# Side-chain chemistry of a minibinder against a Methylobacterium immunity protein

A surface that mixes charged loops, exposed aromatic rings and nonpolar helical patches poses a chemical problem: a binder must cover the nonpolar groups without stranding polar ones away from water. The target, a contact-dependent growth inhibition system immunity protein from Methylobacterium, presents such a surface to a 92-residue minibinder. All structures and binding effects described here are computed, not measured.

Target sequence: MNADWREFCGWFHQDADILGDSWDKIVAFVVSYRSRENALKIRDFLDDLLAKDLSDQELMDIWLESPADVYLRDKEAYRNFYTMIRDTADRHVQGLLPRSPLPKDV

Starting binder: MKYYFEDEEKMAEYAKKFAKVFEKYGFVYDEKEVVFVKKTPKIEYIVMFLSDGKLARASPSGDMIFAYRYPKPGEEITDEDVERFIKEVLKL

Here is the predicted structure of the unmutated complex.
Amino acid sequence: MNADWREFCGWFHQDADILGDSWDKIVAFVVSYRSRENALKIRDFLDDLLAKDLSDQELMDIWLESPADVYLRDKEAYRNFYTMIRDTADRHVQGLLPRSPLPKDV
Amino acid sequence: MKYYFEDEEKMAEYAKKFAKVFEKYGFVYDEKEVVFVKKTPKIEYIVMFLSDGKLARASPSGDMIFAYRYPKPGEEITDEDVERFIKEVLKL
Repeated sequence: MNADWREFCGWFHQDADILGDSWDKIVAFVVSYRSRENALKIRDFLDDLLAKDLSDQELMDIWLESPADVYLRDKEAYRNFYTMIRDTADRHVQGLLPRSPLPKDV
Repeated sequence: MKYYFEDEEKMAEYAKKFAKVFEKYGFVYDEKEVVFVKKTPKIEYIVMFLSDGKLARASPSGDMIFAYRYPKPGEEITDEDVERFIKEVLKL
């Protein structure tokens, strides 16, 4: 498994909803608090992954093999999920992703 | 089971085994969704067993499923584990 991708997936632990109340908010938080160089590596990994014409099941299996403990309910959702992460990372590479606010109650 | 959500029969088996514990804390079982639900004025709690016996909760939208490290590898979940989850993880 790509080391940068593995590290990214590790942010999605059982308490990840402290970072946001939706997938897009958690992804934006994690990406915005990492370097643009890290975001470039995540974007490039996902561009390569999405170009492989993998099935919904194969895309879900990649997440299930990762250290993540938070899951999408449906395997059909993983393609759009990876696309959203890729687009968020690309915005960060371009300097267009504002830093997400820190949680106050932690 | 290799996929957490593809063996609903196994999920339902775990749910039936521990339903009385969840009912003690005010959860209602939804047979169609294979989940336990507790609604309060502030928040809706949605809890399920994954196919491998792990406890999990869903976000209110239902699109984020948070798995917990119970049971530990090689162990079976107990009533005490379920009560601890409800009290310490869900804060109920």

Initially, the binder's fifth strand pairs with the backbone of target D69 and Y71, while its N-terminal loop lies against target M60, L64 and Y71. Edits always refer to the binder. Each variant is made from, and compared with, the best design so far, called the template.

## 1. D63M+M64Y

In this variant, D63M+M64Y renders the binder far less sticky toward the target, by prediction. Originally, binder D63 makes a backbone hydrogen bond with target W23, and binder M64 rests against target D21, S22 and W23. The variant cannot be placed reliably, perhaps because a rigid ring fits less readily than flexible methionine.

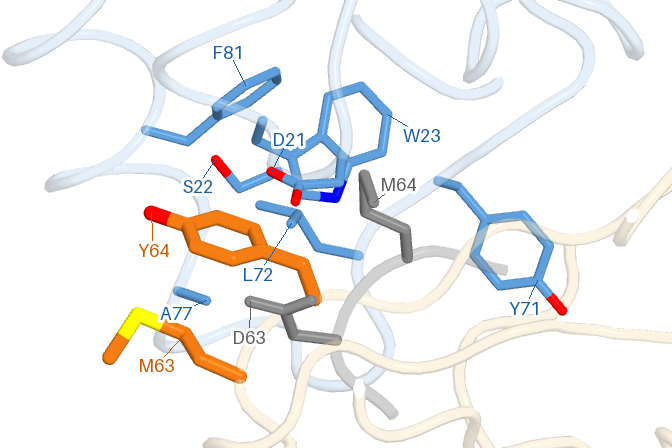
D63M+M64Y near target D21, S22 and W23, with old side chains gray, new ones orange and target residues blue. In every panel, a dashed line is a polar contact in that particular model; the text follows the consensus of the predictions, so the two can differ.

## 2. F66Q+A67F

The F66Q+A67F variant is predicted to bind far less tightly than the template. Binder F66 covers target Q14, A16, D17 and V70, while binder A67 pairs with target D69 and adjoins Y71. No dependable arrangement emerges. Lost nonpolar cover and crowding of the paired strand are both plausible causes.

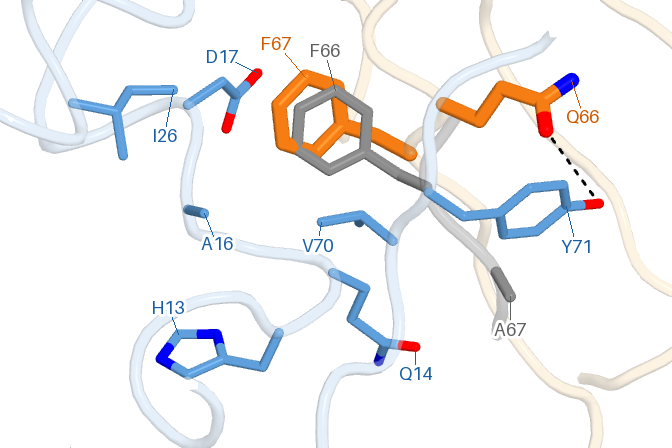
F66Q+A67F beside target Q14, A16, D17, V70 and Y71.

## 3. K16E+I46E

With K16E+I46E, binding rises, per the model. Neither original residue holds a steady contact. Binder E46 now forms a salt bridge with target R73, and binder G62 gains a backbone hydrogen bond to that arginine. Charge pairing is the likely benefit, although binder E16, still out of contact, may act indirectly. Both edits enter the template.

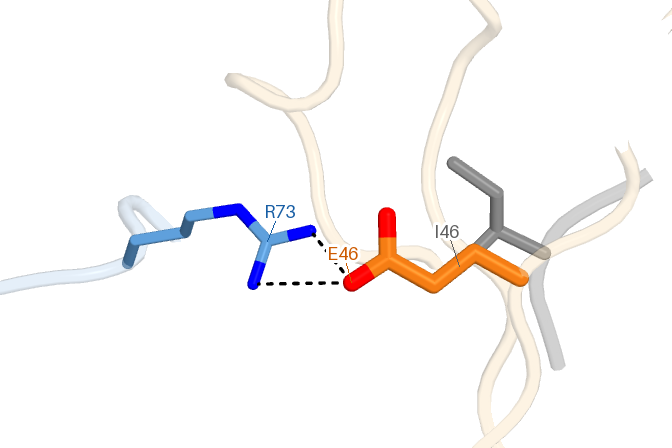
I46E beside target R73.

## 4. M1E+F66L

In the M1E+F66L variant, predicted recognition of the target is poorer. Binder position 1 loses a glancing contact with target Q57 and D61. Binder L66 still meets target Q14, D17 and V70, as phenylalanine does, so the contacts explain little; leucine may simply cover them less fully.

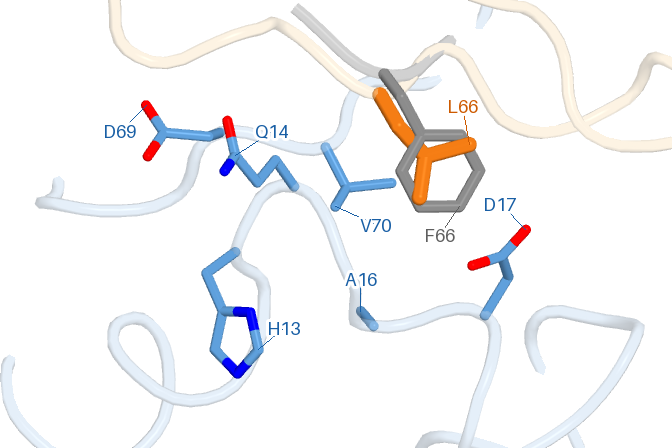
F66L beside target Q14, D17 and V70.

## 5. Y4V+L50F+G62D

The computed verdict on Y4V+L50F+G62D is much worsened binding. In the template, binder Y4 lies against target L64 and Y71, binder L50 grazes target Y71, and binder G62 bonds to target R73. The variant's placement is uncertain. Removing a ring, adding bulk or restricting glycine's backbone freedom could each be responsible.

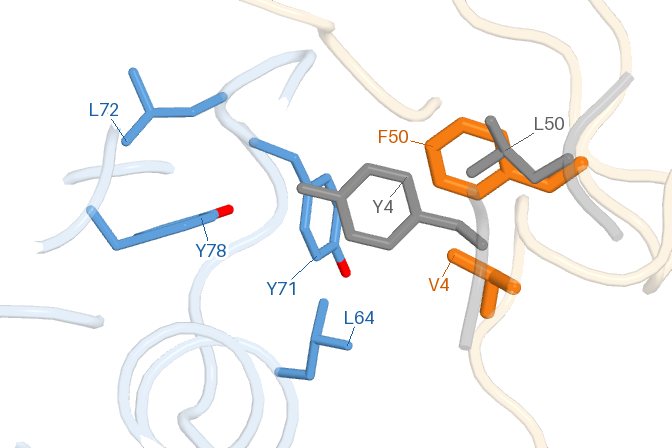
Y4V+L50F near target L64, Y71, L72 and Y78.

## 6. Y4R+E6W+R69W

Y4R+E6W+R69W makes the modelled binder far less sticky. All the edited positions disengage: binder position 4 leaves target L64 and Y71, position 6 loses a hydrogen bond to target Q57, and position 69 loses a salt bridge with target D69. Arginine is probably a poor substitute for tyrosine on this largely nonpolar patch.

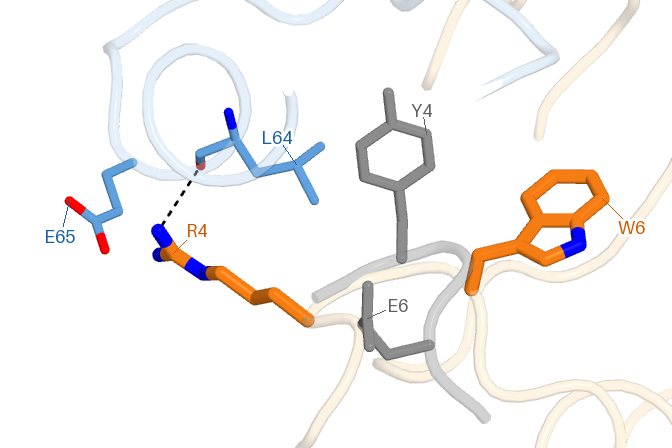
Y4R+E6W near target L64 and E65, with the old binder laid onto the new pose.

## 7. A58G+G62S

The A58G+G62S variant is expected to bind much less tightly than the template. Binder A58 skims target R73, and binder G62 bonds to it through the backbone. The variant has no trustworthy placement. Glycine may loosen the strand at 58, or serine may disfavor the loop shape at 62.

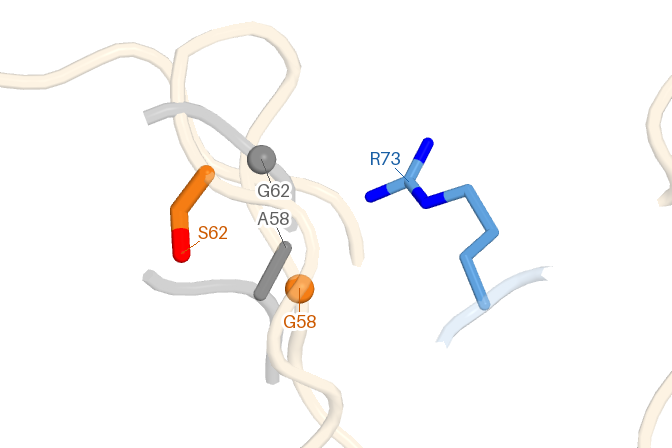
A58G+G62S near target R73.

## 8. F5D+D63S

With F5D+D63S, modelled binding drops. Binder F5 rests on target Y71, whereas aspartate finds no steady partner. Binder S63 preserves the backbone hydrogen bond to target W23, although neighboring binder M64 slips off target D21. Trading a nonpolar ring for a charge is the more apparent cost.

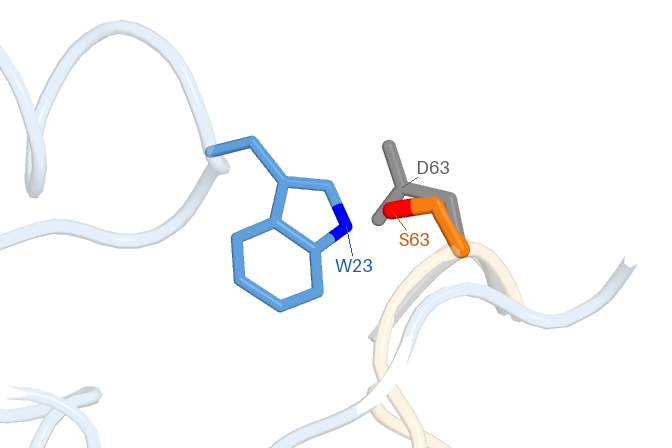
D63S beside target W23.

## 9. K54R+Y68H

In the K54R+Y68H variant, predicted recognition is better. Binder K54 has no steady partner, but arginine forms a salt bridge with target D69 and both hydrogen-bonds to and lies against target Y71. Its flat, charged guanidinium group suits an acid beside a ring.

Binder H68 retains tyrosine's contact with target Q14. Meanwhile, binder R57 gains a hydrogen bond to the target Q14 backbone, and binder F66 reaches target A16. Both edits are carried forward, their contributions unseparated.

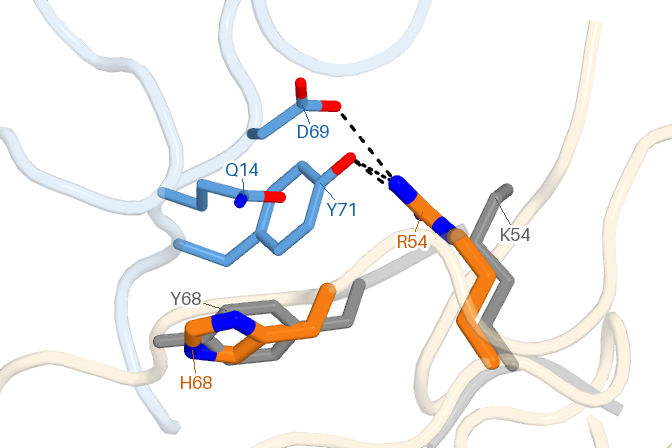
K54R+Y68H beside target Q14, D69 and Y71.

## 10. M1L+R57N

The computed verdict on M1L+R57N is worsened binding. Binder position 1 has no steady contact before or after. Asparagine, short and neutral, loses the salt bridge from binder R57 to target D17 and the hydrogen bond to target Q14. Binder F66 and H68 also lose contacts, suggesting that the arginine steadies this region.

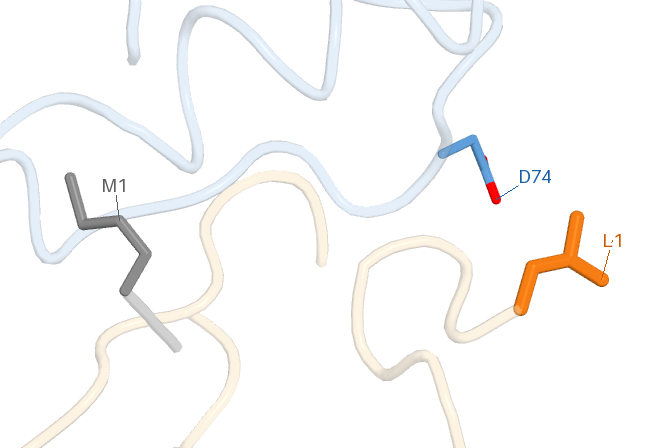
M1L near target D74, with the old binder laid onto the new pose.

## 11. R54Y+M64F

R54Y+M64F renders the binder far less sticky in the prediction. Tyrosine keeps none of binder R54's interactions with target D69 and Y71. Binder F64 stays on target W23 but exchanges target D21 and S22 for V70 and L72, while binder D63 switches its backbone bond from target W23 to R73. Lost charge pairing and a displaced loop may both contribute.

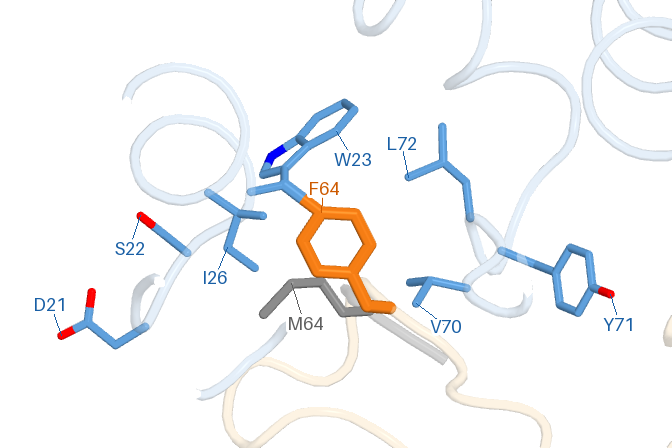
R54Y+M64F is represented by its M64F edit, among target D21, S22, W23, V70 and L72.

## 12. F5L+F36L+R69D

The F5L+F36L+R69D variant may well bind more tightly than the template, by prediction. Binder F5 has by now lost steady contact, whereas leucine settles against target R73, plausibly along its aliphatic stem. Binder M1 gains a backbone hydrogen bond to target Q57, and binder Y3 engages target M60 and L64 as binder Y4 leaves M60.

Binder position 36 remains out of contact. R69D gives up a salt bridge with target D69 and only brushes target Q14, a loss perhaps tolerable because binder R54 pairs with the same acid. All three edits join the template.

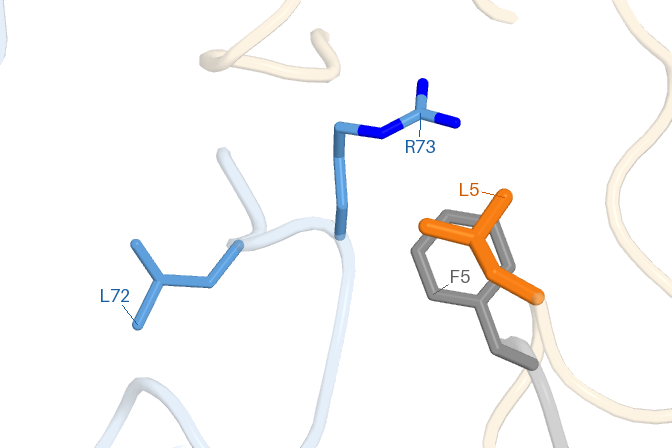
F5L beside target L72 and R73.

## 13. M1F+I65L+A67T

With M1F+I65L+A67T, modelled binding drops sharply. Strand pairing survives, and binder T67 adds a hydrogen bond to the target D69 backbone. However, binder L65 loses isoleucine's side-chain contact with target Y71, and binder F1 loses the bond to target Q57. Binder Y4 takes over Y3's hydrogen bonds to target L72 and Y78, suggesting a shifted N-terminal loop.

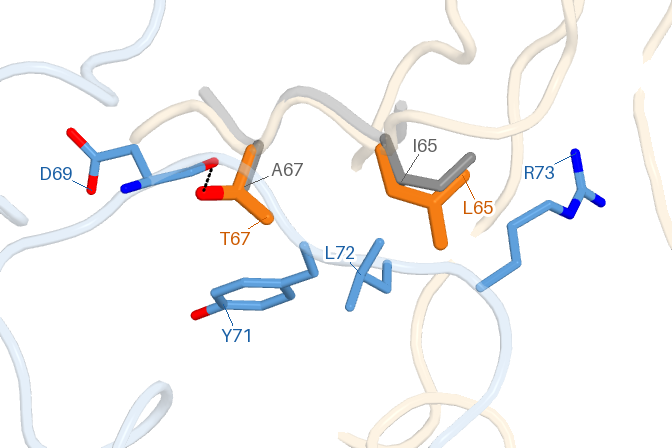
I65L+A67T along target D69, Y71, L72 and R73.

## 14. I65V+H68K

In the I65V+H68K variant, predicted recognition is far poorer. Binder V65 keeps the strand pairing and target R73, but its shorter side chain leaves target Y71. Binder K68 trades histidine's packing for a hydrogen bond to the target Q14 backbone and a salt bridge with target D17. It may compete with binder R57, which loses its own bond to Q14.

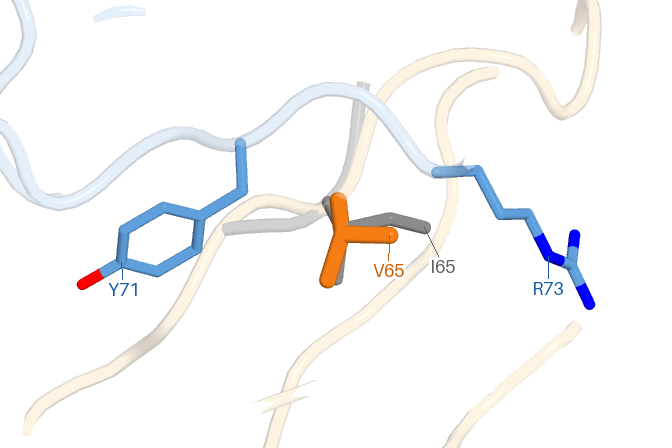
I65V beside target Y71 and R73.

## 15. L50G+F66M

The computed verdict on L50G+F66M is much worsened binding. Glycine removes binder L50's contact with target Y71 and may destabilize its strand. Binder M66 retains target A16, D17 and V70 but misses Q14, which phenylalanine reaches. Binder Y3 also leaves target M60 and L64, so the disturbance appears to spread.

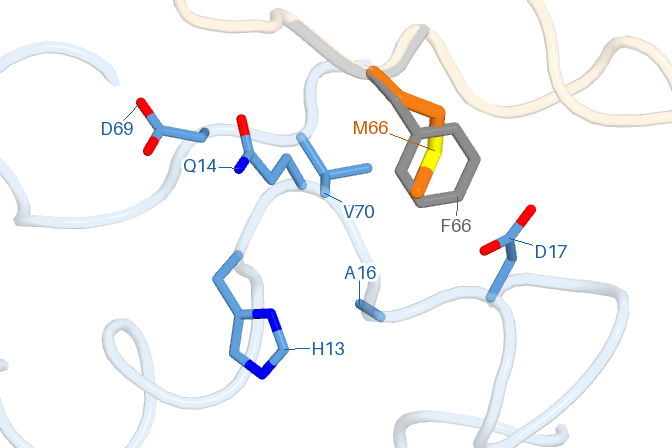
F66M beside target Q14, A16, D17 and V70.

## 16. Y4Q+L5V+D69L

Y4Q+L5V+D69L leaves the modelled binder less sticky. Binder Q4 only grazes target L64, where tyrosine covers both L64 and Y71, and binder V5 scarcely reaches target R73. Binder position 69 remains marginal beside target Q14. Reduced nonpolar surface probably loosens the N-terminal loop, where binder M1 and Y3 also lose contacts.

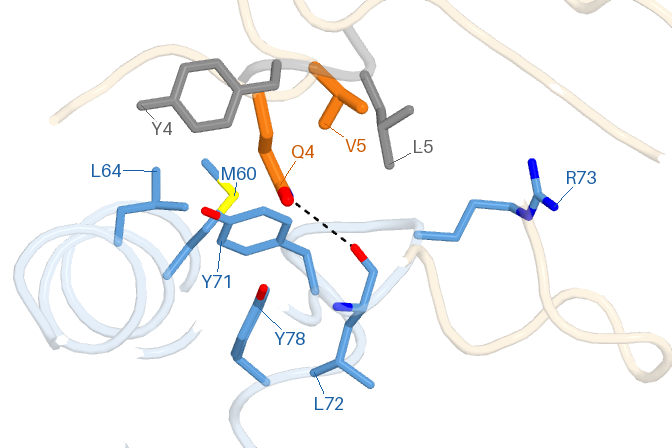
Y4Q+L5V near target M60, L64, Y71 and R73.

## 17. R57Q+G62E

The R57Q+G62E variant is expected to bind far less tightly than the template. Glutamine, like asparagine earlier, loses the arginine's links to target Q14 and D17, suggesting a need for both charge and reach. Binder E62 forms no salt bridge with target R73, which glycine had lightly touched. The N-terminal contacts also rearrange.

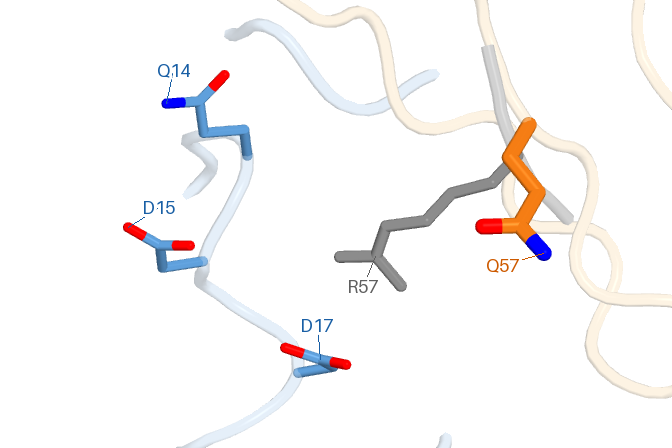
R57Q near target Q14, D15 and D17.

## 18. F66R+A67N

With F66R+A67N, binding falls steeply, per the model. The edits replace the ring covering target Q14, A16, D17 and V70 and the small residue beside target Y71. No credible placement results. Although target D17 offers an opposite charge, this stretch apparently prefers nonpolar side chains.

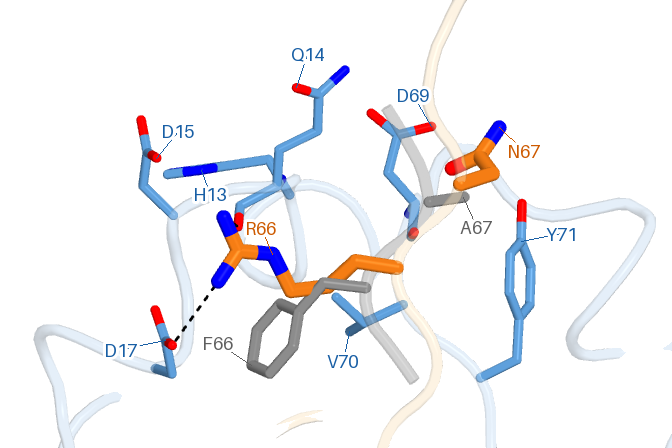
F66R+A67N near target Q14, D17, D69, V70 and Y71.

## 19. E6Y+D63G+I65V

In the E6Y+D63G+I65V variant, predicted recognition is much poorer. Binder position 6 abandons a salt bridge with target K75 for target M60, R73 and the L72 backbone, seemingly displacing binder Y3 from M60 and L72. Binder G63 keeps the bond to target W23. Binder V65 this time retains target Y71 but loses R73, suggesting that valine is too short to span both.

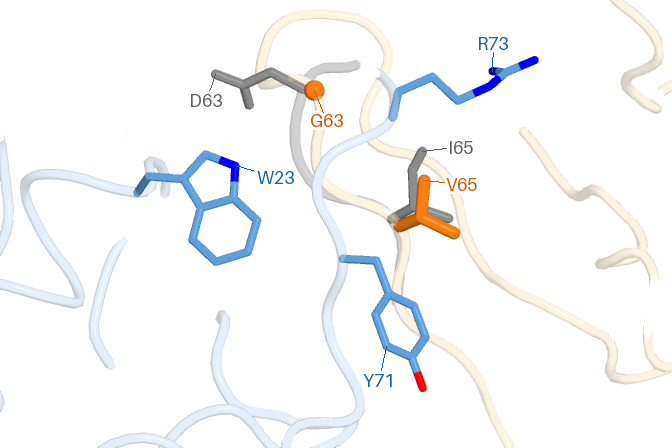
D63G+I65V beside target W23, Y71 and R73.

## What the predictions favor

The best design is variant 12, which carries F5L+K16E+F36L+I46E+K54R+Y68H+R69D. It is predicted to bind far better than the starting binder, with a confidently modelled interface.

Final binder: MKYYLEDEEKMAEYAEKFAKVFEKYGFVYDEKEVVLVKKTPKIEYEVMFLSDGRLARASPSGDMIFAHDYPKPGEEITDEDVERFIKEVLKL

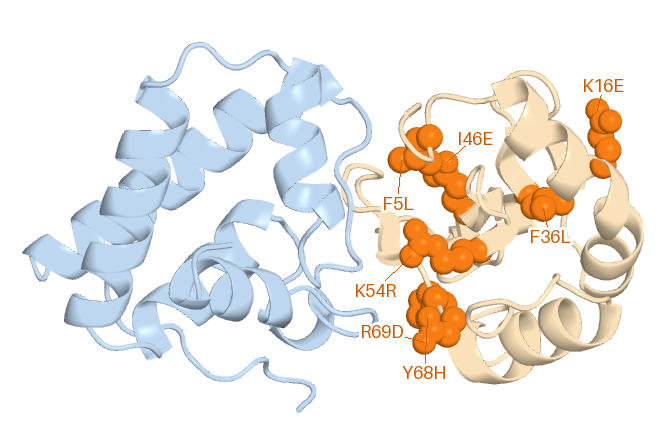
The final complex, with the target pale blue, the binder pale orange and side chains that differ from the start as orange spheres.

Because edits come in groups, preferences at single positions remain inferences. The predictions favor a central strand paired with target D69 and Y71. On it, binder position 65 suits isoleucine spanning target Y71 and R73, position 66 a phenylalanine over target Q14, A16, D17 and V70, and position 67 a small alanine. Nearby, flexible binder M64 fits against target W23 and I26, and binder L50 supports target Y71.

Arginines at binder positions 54 and 57 are favored for target D69 and D17 respectively, each combining a salt bridge with a hydrogen bond. At the N-terminus, the predictions favor binder Y3 and Y4 over the target's M60, L64 and Y71 patch, binder L5 against target R73, and binder E6 against target K75. Binder E46 accompanies an improvement, but its salt bridge does not persist in the final interface.

The predictions argue against rings at binder position 64, shortened or polar replacements for the nonpolar anchors, loss of the arginines at 54 and 57, and replacement of binder G62. A new hydrogen bond or salt bridge offers little predicted benefit when established contacts are lost alongside it.